# Reading an antibody interface on a Pseudovibrio monooxygenase family protein

A phenylalanine, its ring offered to the antibody from a helix, is the landmark of this site. The target is an antibiotic biosynthesis monooxygenase family protein from Pseudovibrio, or possibly one domain of it, and the binder is an antibody Fv. All structures and binding changes here are a computational model's predictions, not experimental observations.

Target: MTKQALEVVEFKLKEGANRDAFMAAAHKTEAFVRGLDGFVNRTLSCSADNTWLDVVEWRDMAAAKEAGKKFMASEHVVEFCSFIDMDSTRMQHLSTHMKM

Starting antibody: VH: QVQLQQSDAELVKPGASVKISCKASGYTSPVNIWHWAKQKPEQGLEWIGYINADYGLTKYNEKFKGKATLTADKSSSTAYMQLNSLTSEDSAVYFCKRGLLGHWGQGTTLTVSS VL: DIQMTQSPASLSVSVGETVTITCRASENIEEALAWYQQKQGKSPQLLVYAADKLADGVPSRFSGSGSGTQYSLKINSLQSEDFGSYYCQHYYMNRYTFGGGTRLEIK

Predicted structure:
């Protein structure tokens, strides 16, 4: 039985980071992330208090882990991360038990 | 072919400031992240920080906050590192690199001597 | 802060031998680890990224391995041009820390 995996990253942007520039950087990662084996879906959201949530769905936990190994090899991913206050970051890998 | 050219070696007095440059040629990539590292004689490498030259966003190793200031000129494809209040502990070779997988520059030797 | 402990600090070996250099991270770094070679008087050159992926142009006698907190660089059948210093560096979660280095010398 293959359960999908979610990679969930919560973060705030660095002081002074421009939101439109951050979104442009996020869009530049699309082709790379979409091309990773096991990619299913990605949703990048922001709360009213400027807390961001990047949720990526993977075919299974193994695919999520393999994709992670390639993440920082992408110059676009490195640029995307340069906007993020990494001290504010919390990351989880979750197994999907129900999806409607 | 991509090449990084760093500024020439510097001999300076304690208390002075110096600005080291790193110029890229042949780059066409839109990603513009520059890293800096320090290496004292017969010692290891220390990461200083990076700058995203497109947006002026920086991250510093805490050890170098207040010591190093990273800037960049996107139009000339040049990154800069200024080192302030120099002491003999700042005597080292300093390297720059563009991108995660990019080549390091040739290094700039800084000698702080009274 | 993630500490990187690299060992050994130095090795004296002969051409043709196989060597292994290790790095230990104080936390799980999810294979976000690079290995660099630095020859005397030169800048560092990337050998391995993502723990086990060879950079373009790097000879197959080099290999990286490891996961979690333990990582290794192996050099099979050492060549004369392989002498110099070796450094690991983690880049986990957009942080960057070098290990202390390993000096590889001719015996």
């Amino acid at each position: 039985m293959t359960k999908q995996a979610l990679e969930v990253v919560e973060f705030k942007l660095k002081e002074g980071a421009n939101r439109d520039a951050f979104m442009a950087a996020a869009h530049k990662t699309e082709a790379f992330v979409r091309g990773l084996d096991g990619f299913v879906n990605r949703t990048l959201s922001c709360s009213a208090d400027n807390t961001w949530l990047d949720v990526v769905e993977w075919r299974d936990m193994a695919a999520a882990k393999e994709a992670g190994k390639k993440f920082m090899a992408s110059e676009h991913v490195v640029e995307f991360c340069s906007f993020i206050d990494m001290d504010s970051t919390r990351m989880q890998h979750l197994s999907t038990h129900m999806k409607m | 072919q991509v090449q990084l050219q760093q500024s020439d070696a510097e001999l300076v007095k304690p208390g002075a400031s110096v600005k080291i440059s790193c110029k890229a040629s042949g780059y066409t990539s839109p990603v513009n992240i520059w890293h800096w590292a320090k290496q004292k004689p017969e010692q290891g490498l220390e990461w200083i920080g990076y700058i995203n030259a497109d947006y002026g966003l920086t991250k510093y190793n805490e050890k170098f906050k207040g010591k190093a200031t990273l800037t960049a000129d996107k139009s000339s494809s040049t990154a800069y590192m200024q080192l302030n209040s120099l002491t003999s502990e700042d005597s080292a070779v300093y390297f720059c690199k563009r991108g995660l997988l990019g080549h390091w520059g040739q290094g700039t030797t800084l000698t702080v001597s009274s | 802060d993630i500490q990187m402990t690299q060992s050994p600090a130095s090795l004296s070996v002969s051409v043709g031998e196989t060597v292994t250099i290790t790095c230990r991270a104080s936390e799980n770094i999810e294979e976000a680890l690079a290995w660099y070679q630095q020859k005397q008087g030169k800048s560092p050159q990337l050998l391995v990224y993502a723990a086990d992926k060879l950079a373009d142009g790097v000879p197959s006698r080099f290999s990286g391995s490891g996961s979690g907190t333990q990582y290794s660089l192996k050099i099979n059948s050492l060549q004369s041009e392989d002498f110099g210093s070796y450094y690991c560096q983690h880049y986990y979660m957009n942080r960057y820390t070098f290990g202390g280095g390993t000096r590889l010398e001719i015996k």

Numbering runs sequentially along each chain. Antibody residues are marked heavy or light; all others, such as that phenylalanine, F83, belong to the target. Each variant is built on the best design so far and compared with it.

## 1. Heavy L57Y

What happens when a leucine in CDR-H2 becomes a tyrosine?

Result: Computed binding goes down. Heavy L57 rests against A17 and F83, whereas the tyrosine variant cannot be placed reliably on the target. The larger, polar-tipped ring may fit this greasy spot poorly. The leucine stays.

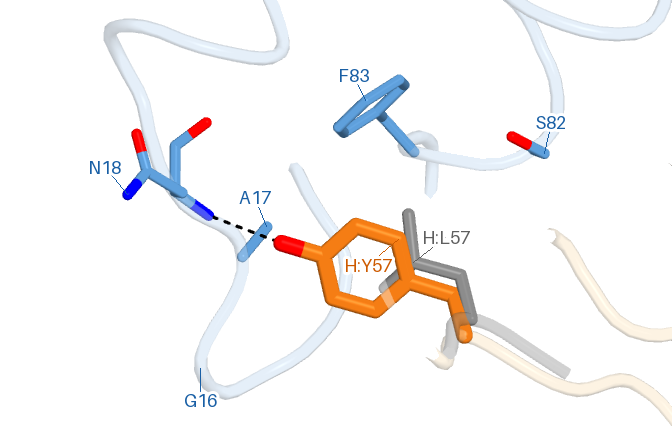
Heavy L57Y near A17 and F83, with the old side chain in gray, the new one in orange and target residues in blue. Throughout, dashed lines are the polar contacts of just the one model drawn; only those that persist from model to model count as bonds in the text.

## 2. Heavy L100K

How does a positive charge fare in CDR-H3?

Result: The mutation is predicted to be tolerated, with no real gain. Heavy L100 touches M72, A73 and V78. Lysine still reaches V78 and hydrogen-bonds to the M72 backbone, perhaps making up for the lost packing. It is not kept.

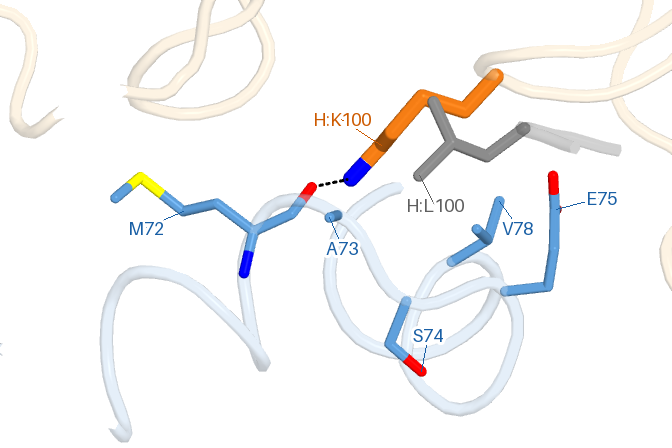
Heavy L100K with M72, A73 and V78.

## 3. Heavy I33V

What does removing one carbon from this CDR-H1 side chain do?

Result: The variant scores about level with the starting design. Heavy I33 lies against V78 and E79, while valine keeps only V78. Elsewhere, light D52 gains a salt bridge with K69. Touching E79 from here seems dispensable, but with nothing gained overall, isoleucine remains.

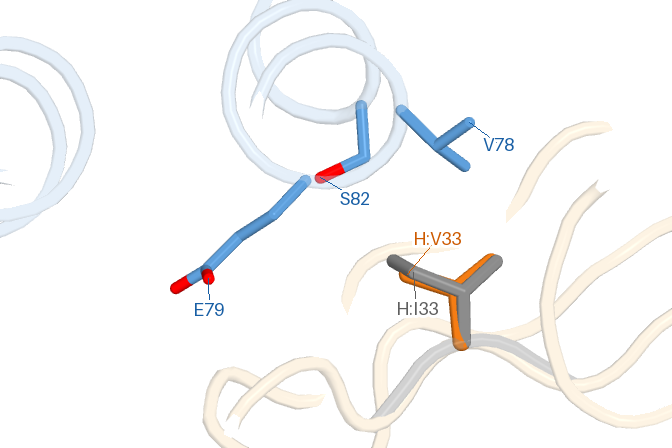
Heavy I33V beside V78, E79 and S82.

## 4. Heavy Y55L + light R95A

What follows from shrinking a CDR-H2 tyrosine and a CDR-L3 arginine together?

Result: The pair is predicted to be severely damaging and is dropped. Heavy Y55 covers A21 and F83, and light R95 forms a salt bridge with D87. Without the ring and the charge, no dependable binding arrangement emerges. Either loss could be responsible.

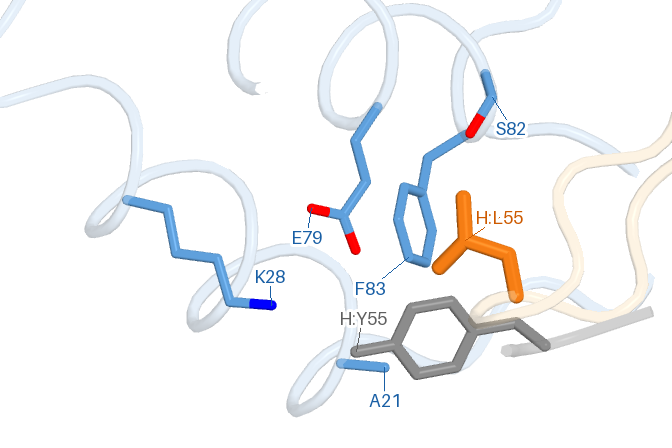
Heavy Y55L near A21 and F83, with the variant overlaid on the earlier design's pose.

## 5. Heavy Y50L + heavy L101S

How does the design respond to leucine in CDR-H2 and serine in CDR-H3?

Result: Computed binding goes down sharply, so neither mutation is kept. Heavy Y50 hydrogen-bonds to K14 and leans on S82, while heavy L101 only grazes A73 and E75. The variant's position on the target is uncertain. Leucine cannot make that hydrogen bond, a plausible cause, though the serine may contribute.

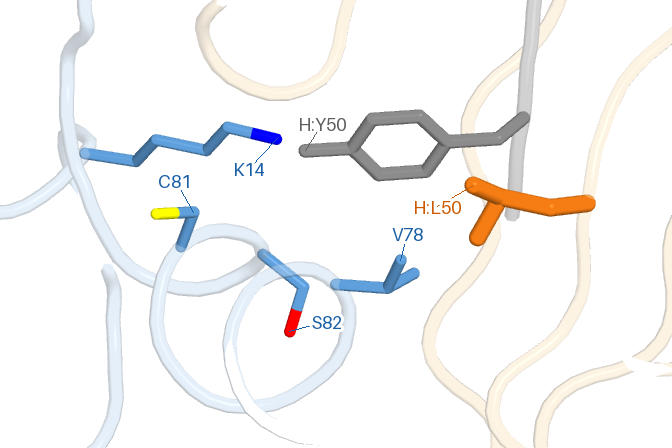
Heavy Y50L with K14, V78, C81 and S82.

## 6. Heavy Y55D

What if aspartate replaces the tyrosine over F83?

Result: This is expected to be a far weaker binder, and it is discarded. The ring's packing against A21 and F83 gives way to a complex that cannot be modelled with confidence. A short, charged side chain is probably poor cover for this nonpolar patch.

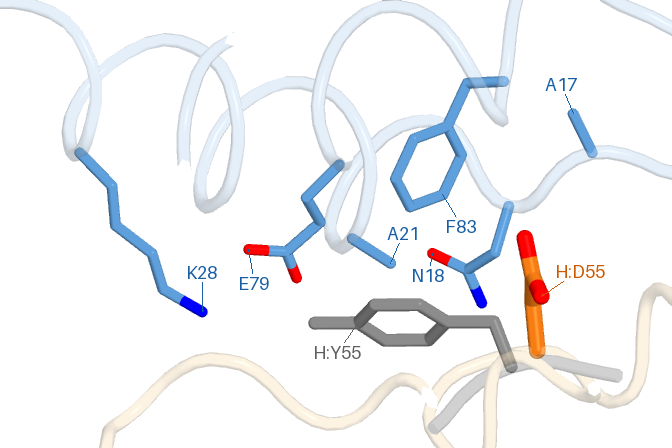
Heavy Y55D near A21, E79 and F83.

## 7. Light M93F

How does an aromatic ring compare with methionine in CDR-L3?

Result: The mutation is predicted to be advantageous. Light M93 touches only T89, while phenylalanine also reaches M86 and the strand residue M91. Methionine side chains pack well against aromatic rings, which likely explains the gain. This becomes the best design so far.

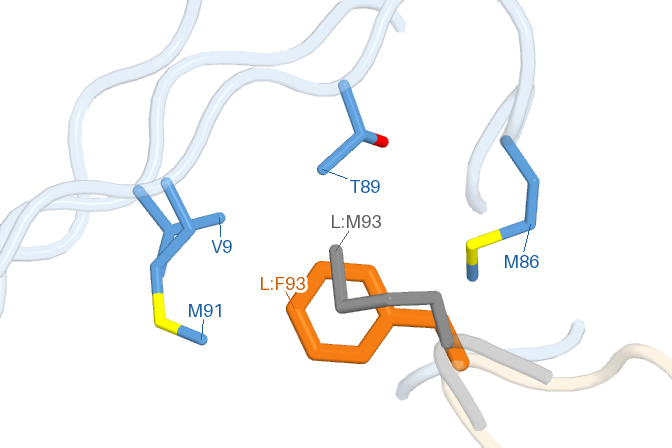
Light M93F among V9, M86, T89 and M91.

## 8. Heavy L57R + light Y91F

What comes of adding a charge to CDR-H2 while removing a hydroxyl from CDR-L3?

Result: The variant scores far below the best design so far and is set aside. Heavy L57 sits on A17 and F83, and light Y91 on M72; after the mutations, no trustworthy pose is found. Arginine, like tyrosine earlier, may be too large and polar for heavy position 57, but light Y91F could share the blame.

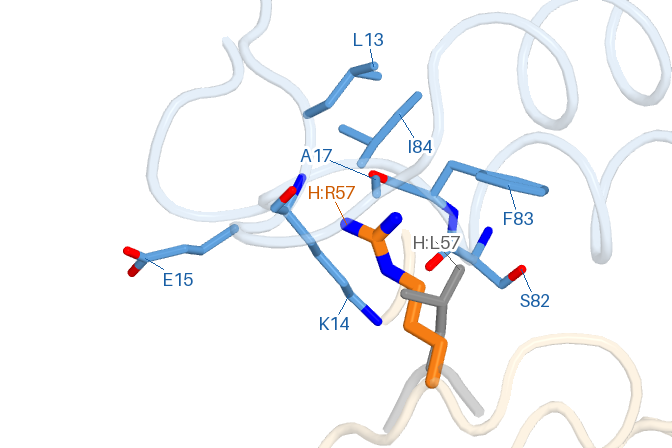
Heavy L57R near K14, A17 and F83, with the variant superimposed on the earlier design's pose.

## 9. Heavy P30D + light N94F

What do an acid in CDR-H1 and another ring in CDR-L3 bring?

Result: Computed binding goes up, and both mutations are carried forward. Heavy P30 has no lasting contact in the best design so far, whereas aspartate forms a salt bridge with K28 and a hydrogen bond to H76. Light N94 touches C81 and M86 and hydrogen-bonds to the C81 backbone. Phenylalanine gives up that bond but spreads across M72, V78, C81 and M86.

Elsewhere, heavy L57 picks up K14 and light A32 loses M72. Both new side chains look suited to their surroundings, one pairing charges and the other covering nonpolar surface, so the credit cannot be divided.

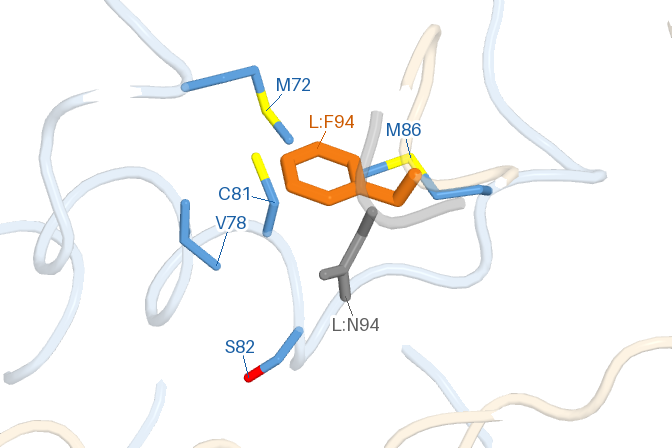
Light N94F with M72, V78, C81, S82 and M86.

## 10. Heavy Y50F + light F94W

What is the effect of trimming one aromatic side chain and enlarging another?

Result: The combination is predicted to be harmful and is not adopted. Heavy F50 still meets S82 but has no hydroxyl to bond with K14. Light W94 keeps the phenylalanine's partners and adds V77.

Packing on M72 and A73 grows elsewhere, but CDR-H1 loosens: heavy S29 loses its hydrogen bond to E75, heavy D30 its salt bridge with K28, and heavy V31 its contact with E79. The missing hydroxyl, a shift caused by the bulkier ring, or both may be at fault.

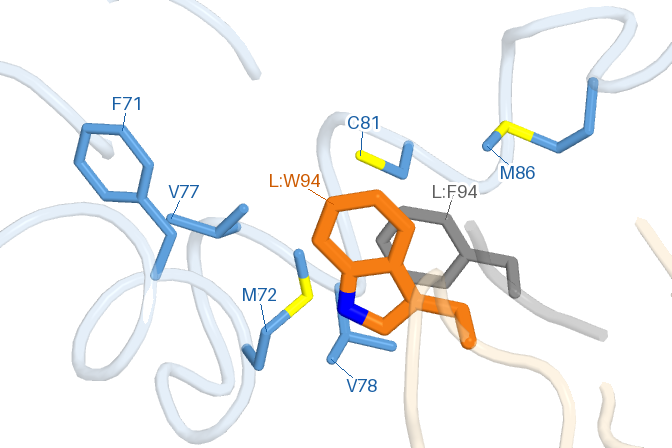
Light F94W with F71, M72, V77, V78, C81 and M86.

## 11. Heavy Y55E

How does glutamate, with its longer reach than aspartate, fare over F83?

Result: Computed binding goes down steeply, and the tyrosine stays. Glutamate still touches A21 and F83, but heavy S29, heavy D30 and heavy V31 lose contacts with E75, H76 and E79, respectively. Heavy L100 gains A73 and light F93 gains M72, to no avail.

Touching the same residues does not guarantee suitable chemistry. Taken with the aspartate and leucine variants, this suggests that the patch prefers a broad, uncharged ring.

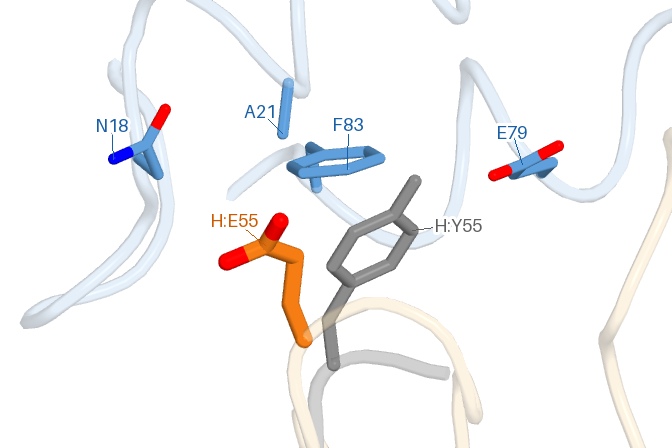
Heavy Y55E near N18, A21, E79 and F83.

## 12. Light Y96W

What does a larger ring do at the end of CDR-L3?

Result: The mutation is predicted to be harmless, but it offers no advantage and is left out. Neither tyrosine nor tryptophan holds a consistent contact with the target. Heavy D30 loses its hydrogen bond to H76, apparently at little cost.

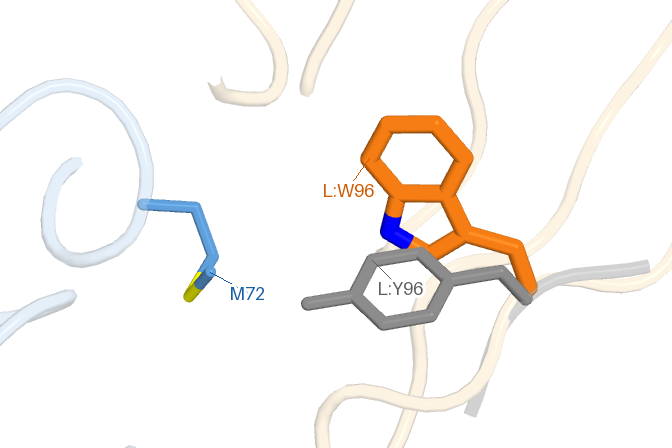
Light Y96W with M72.

## 13. Heavy I33F

What happens when the CDR-H1 isoleucine becomes aromatic?

Result: The variant is expected to be a weaker binder, so isoleucine is retained. Phenylalanine keeps V78 but trades E79 for S82. Heavy L57 loses K14, while heavy D30 gains a backbone hydrogen bond with K28, and light A32 and light Y92 reach M72. Since valine also loses E79 and is tolerated, the ring's bulk or shape is the likelier problem.

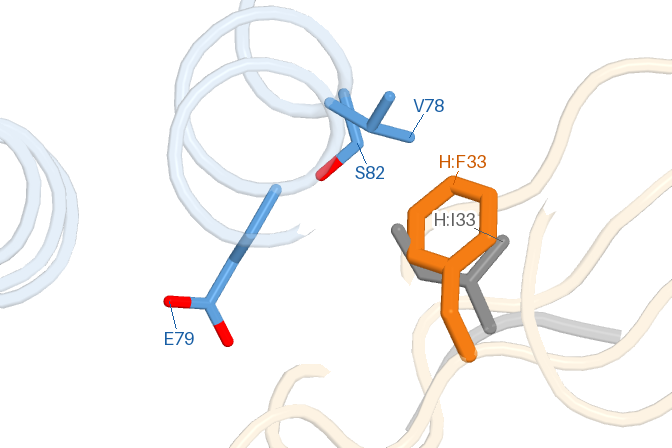
Heavy I33F beside V78, E79 and S82.

## 14. Heavy S29P + heavy N52F

How do proline in CDR-H1 and phenylalanine in CDR-H2 serve in place of small polar residues?

Result: Together they are predicted to be highly damaging, and both are rejected. Heavy S29 hydrogen-bonds to E75, and heavy N52 to S82. Neither new side chain can do that, and the model finds no convincing placement for the antibody. Proline may also distort its loop, but the two effects cannot be separated.

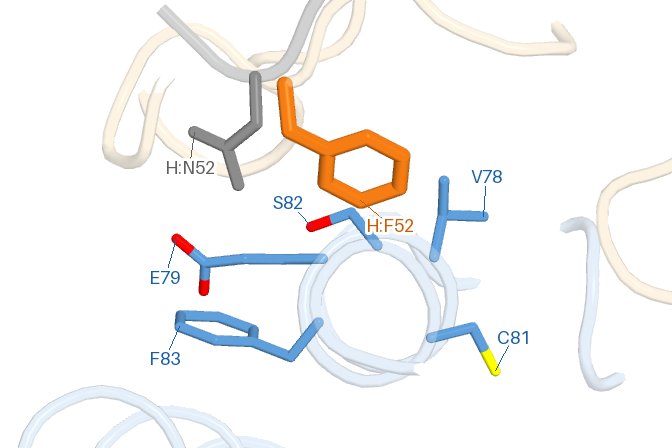
Heavy N52F near V78, E79, C81, S82 and F83, with the variant laid over the earlier design's pose.

## 15. Heavy W34F

What does a smaller ring do at this CDR-H1 position?

Result: The mutation is predicted to be helpful and is kept. Neither tryptophan nor phenylalanine makes a stable contact with the target, so the contacts do not explain the gain. An effect on the antibody's own packing is possible.

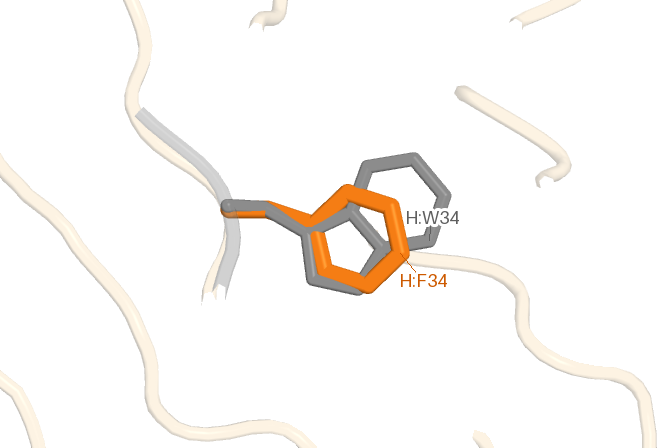
Heavy W34F, with no target residue close enough to be drawn.

## What this target wants

The best design overall carries heavy P30D + heavy W34F + light M93F + light N94F. It is expected to be a far stronger binder than the starting antibody, and its interface is modelled with confidence.

Final antibody: VH: QVQLQQSDAELVKPGASVKISCKASGYTSDVNIFHWAKQKPEQGLEWIGYINADYGLTKYNEKFKGKATLTADKSSSTAYMQLNSLTSEDSAVYFCKRGLLGHWGQGTTLTVSS VL: DIQMTQSPASLSVSVGETVTITCRASENIEEALAWYQQKQGKSPQLLVYAADKLADGVPSRFSGSGSGTQYSLKINSLQSEDFGSYYCQHYYFFRYTFGGGTRLEIK

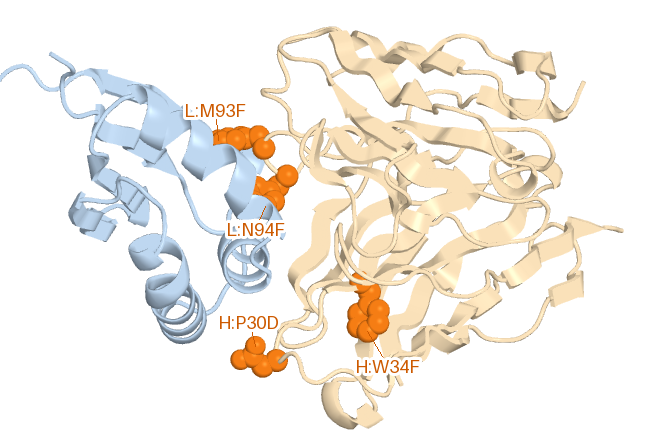
The whole final complex, with the target in pale blue, the antibody in pale orange and the side chains that differ from the start as orange spheres.

The predictions favor nonpolar cover on two patches. Around A17, A21 and F83, they prefer tyrosine at heavy 55 and leucine at heavy 57. Across the surface running from M72 and V78 to M86 and M91, they favor phenylalanine at light 93 and 94, although only the first is tested alone. Heavy 33 suits a compact, branched side chain against V78.

Polar partners complete the modelled interface: heavy D30 for K28 and H76, heavy S29 for E75, heavy Y50 for K14, and heavy N52 for S82. The evidence for each comes from paired mutations, so their separate worth is uncertain. Heavy 100 and light 96 allow some latitude, and heavy 34 prefers phenylalanine to tryptophan for reasons the interface does not show.

The predictions argue most clearly against an acid at heavy 55, then against tyrosine at heavy 57 or phenylalanine at heavy 33. More tentatively, they discourage tryptophan at light 94 and the removal of side chains that hydrogen-bond to K14, E75 or S82.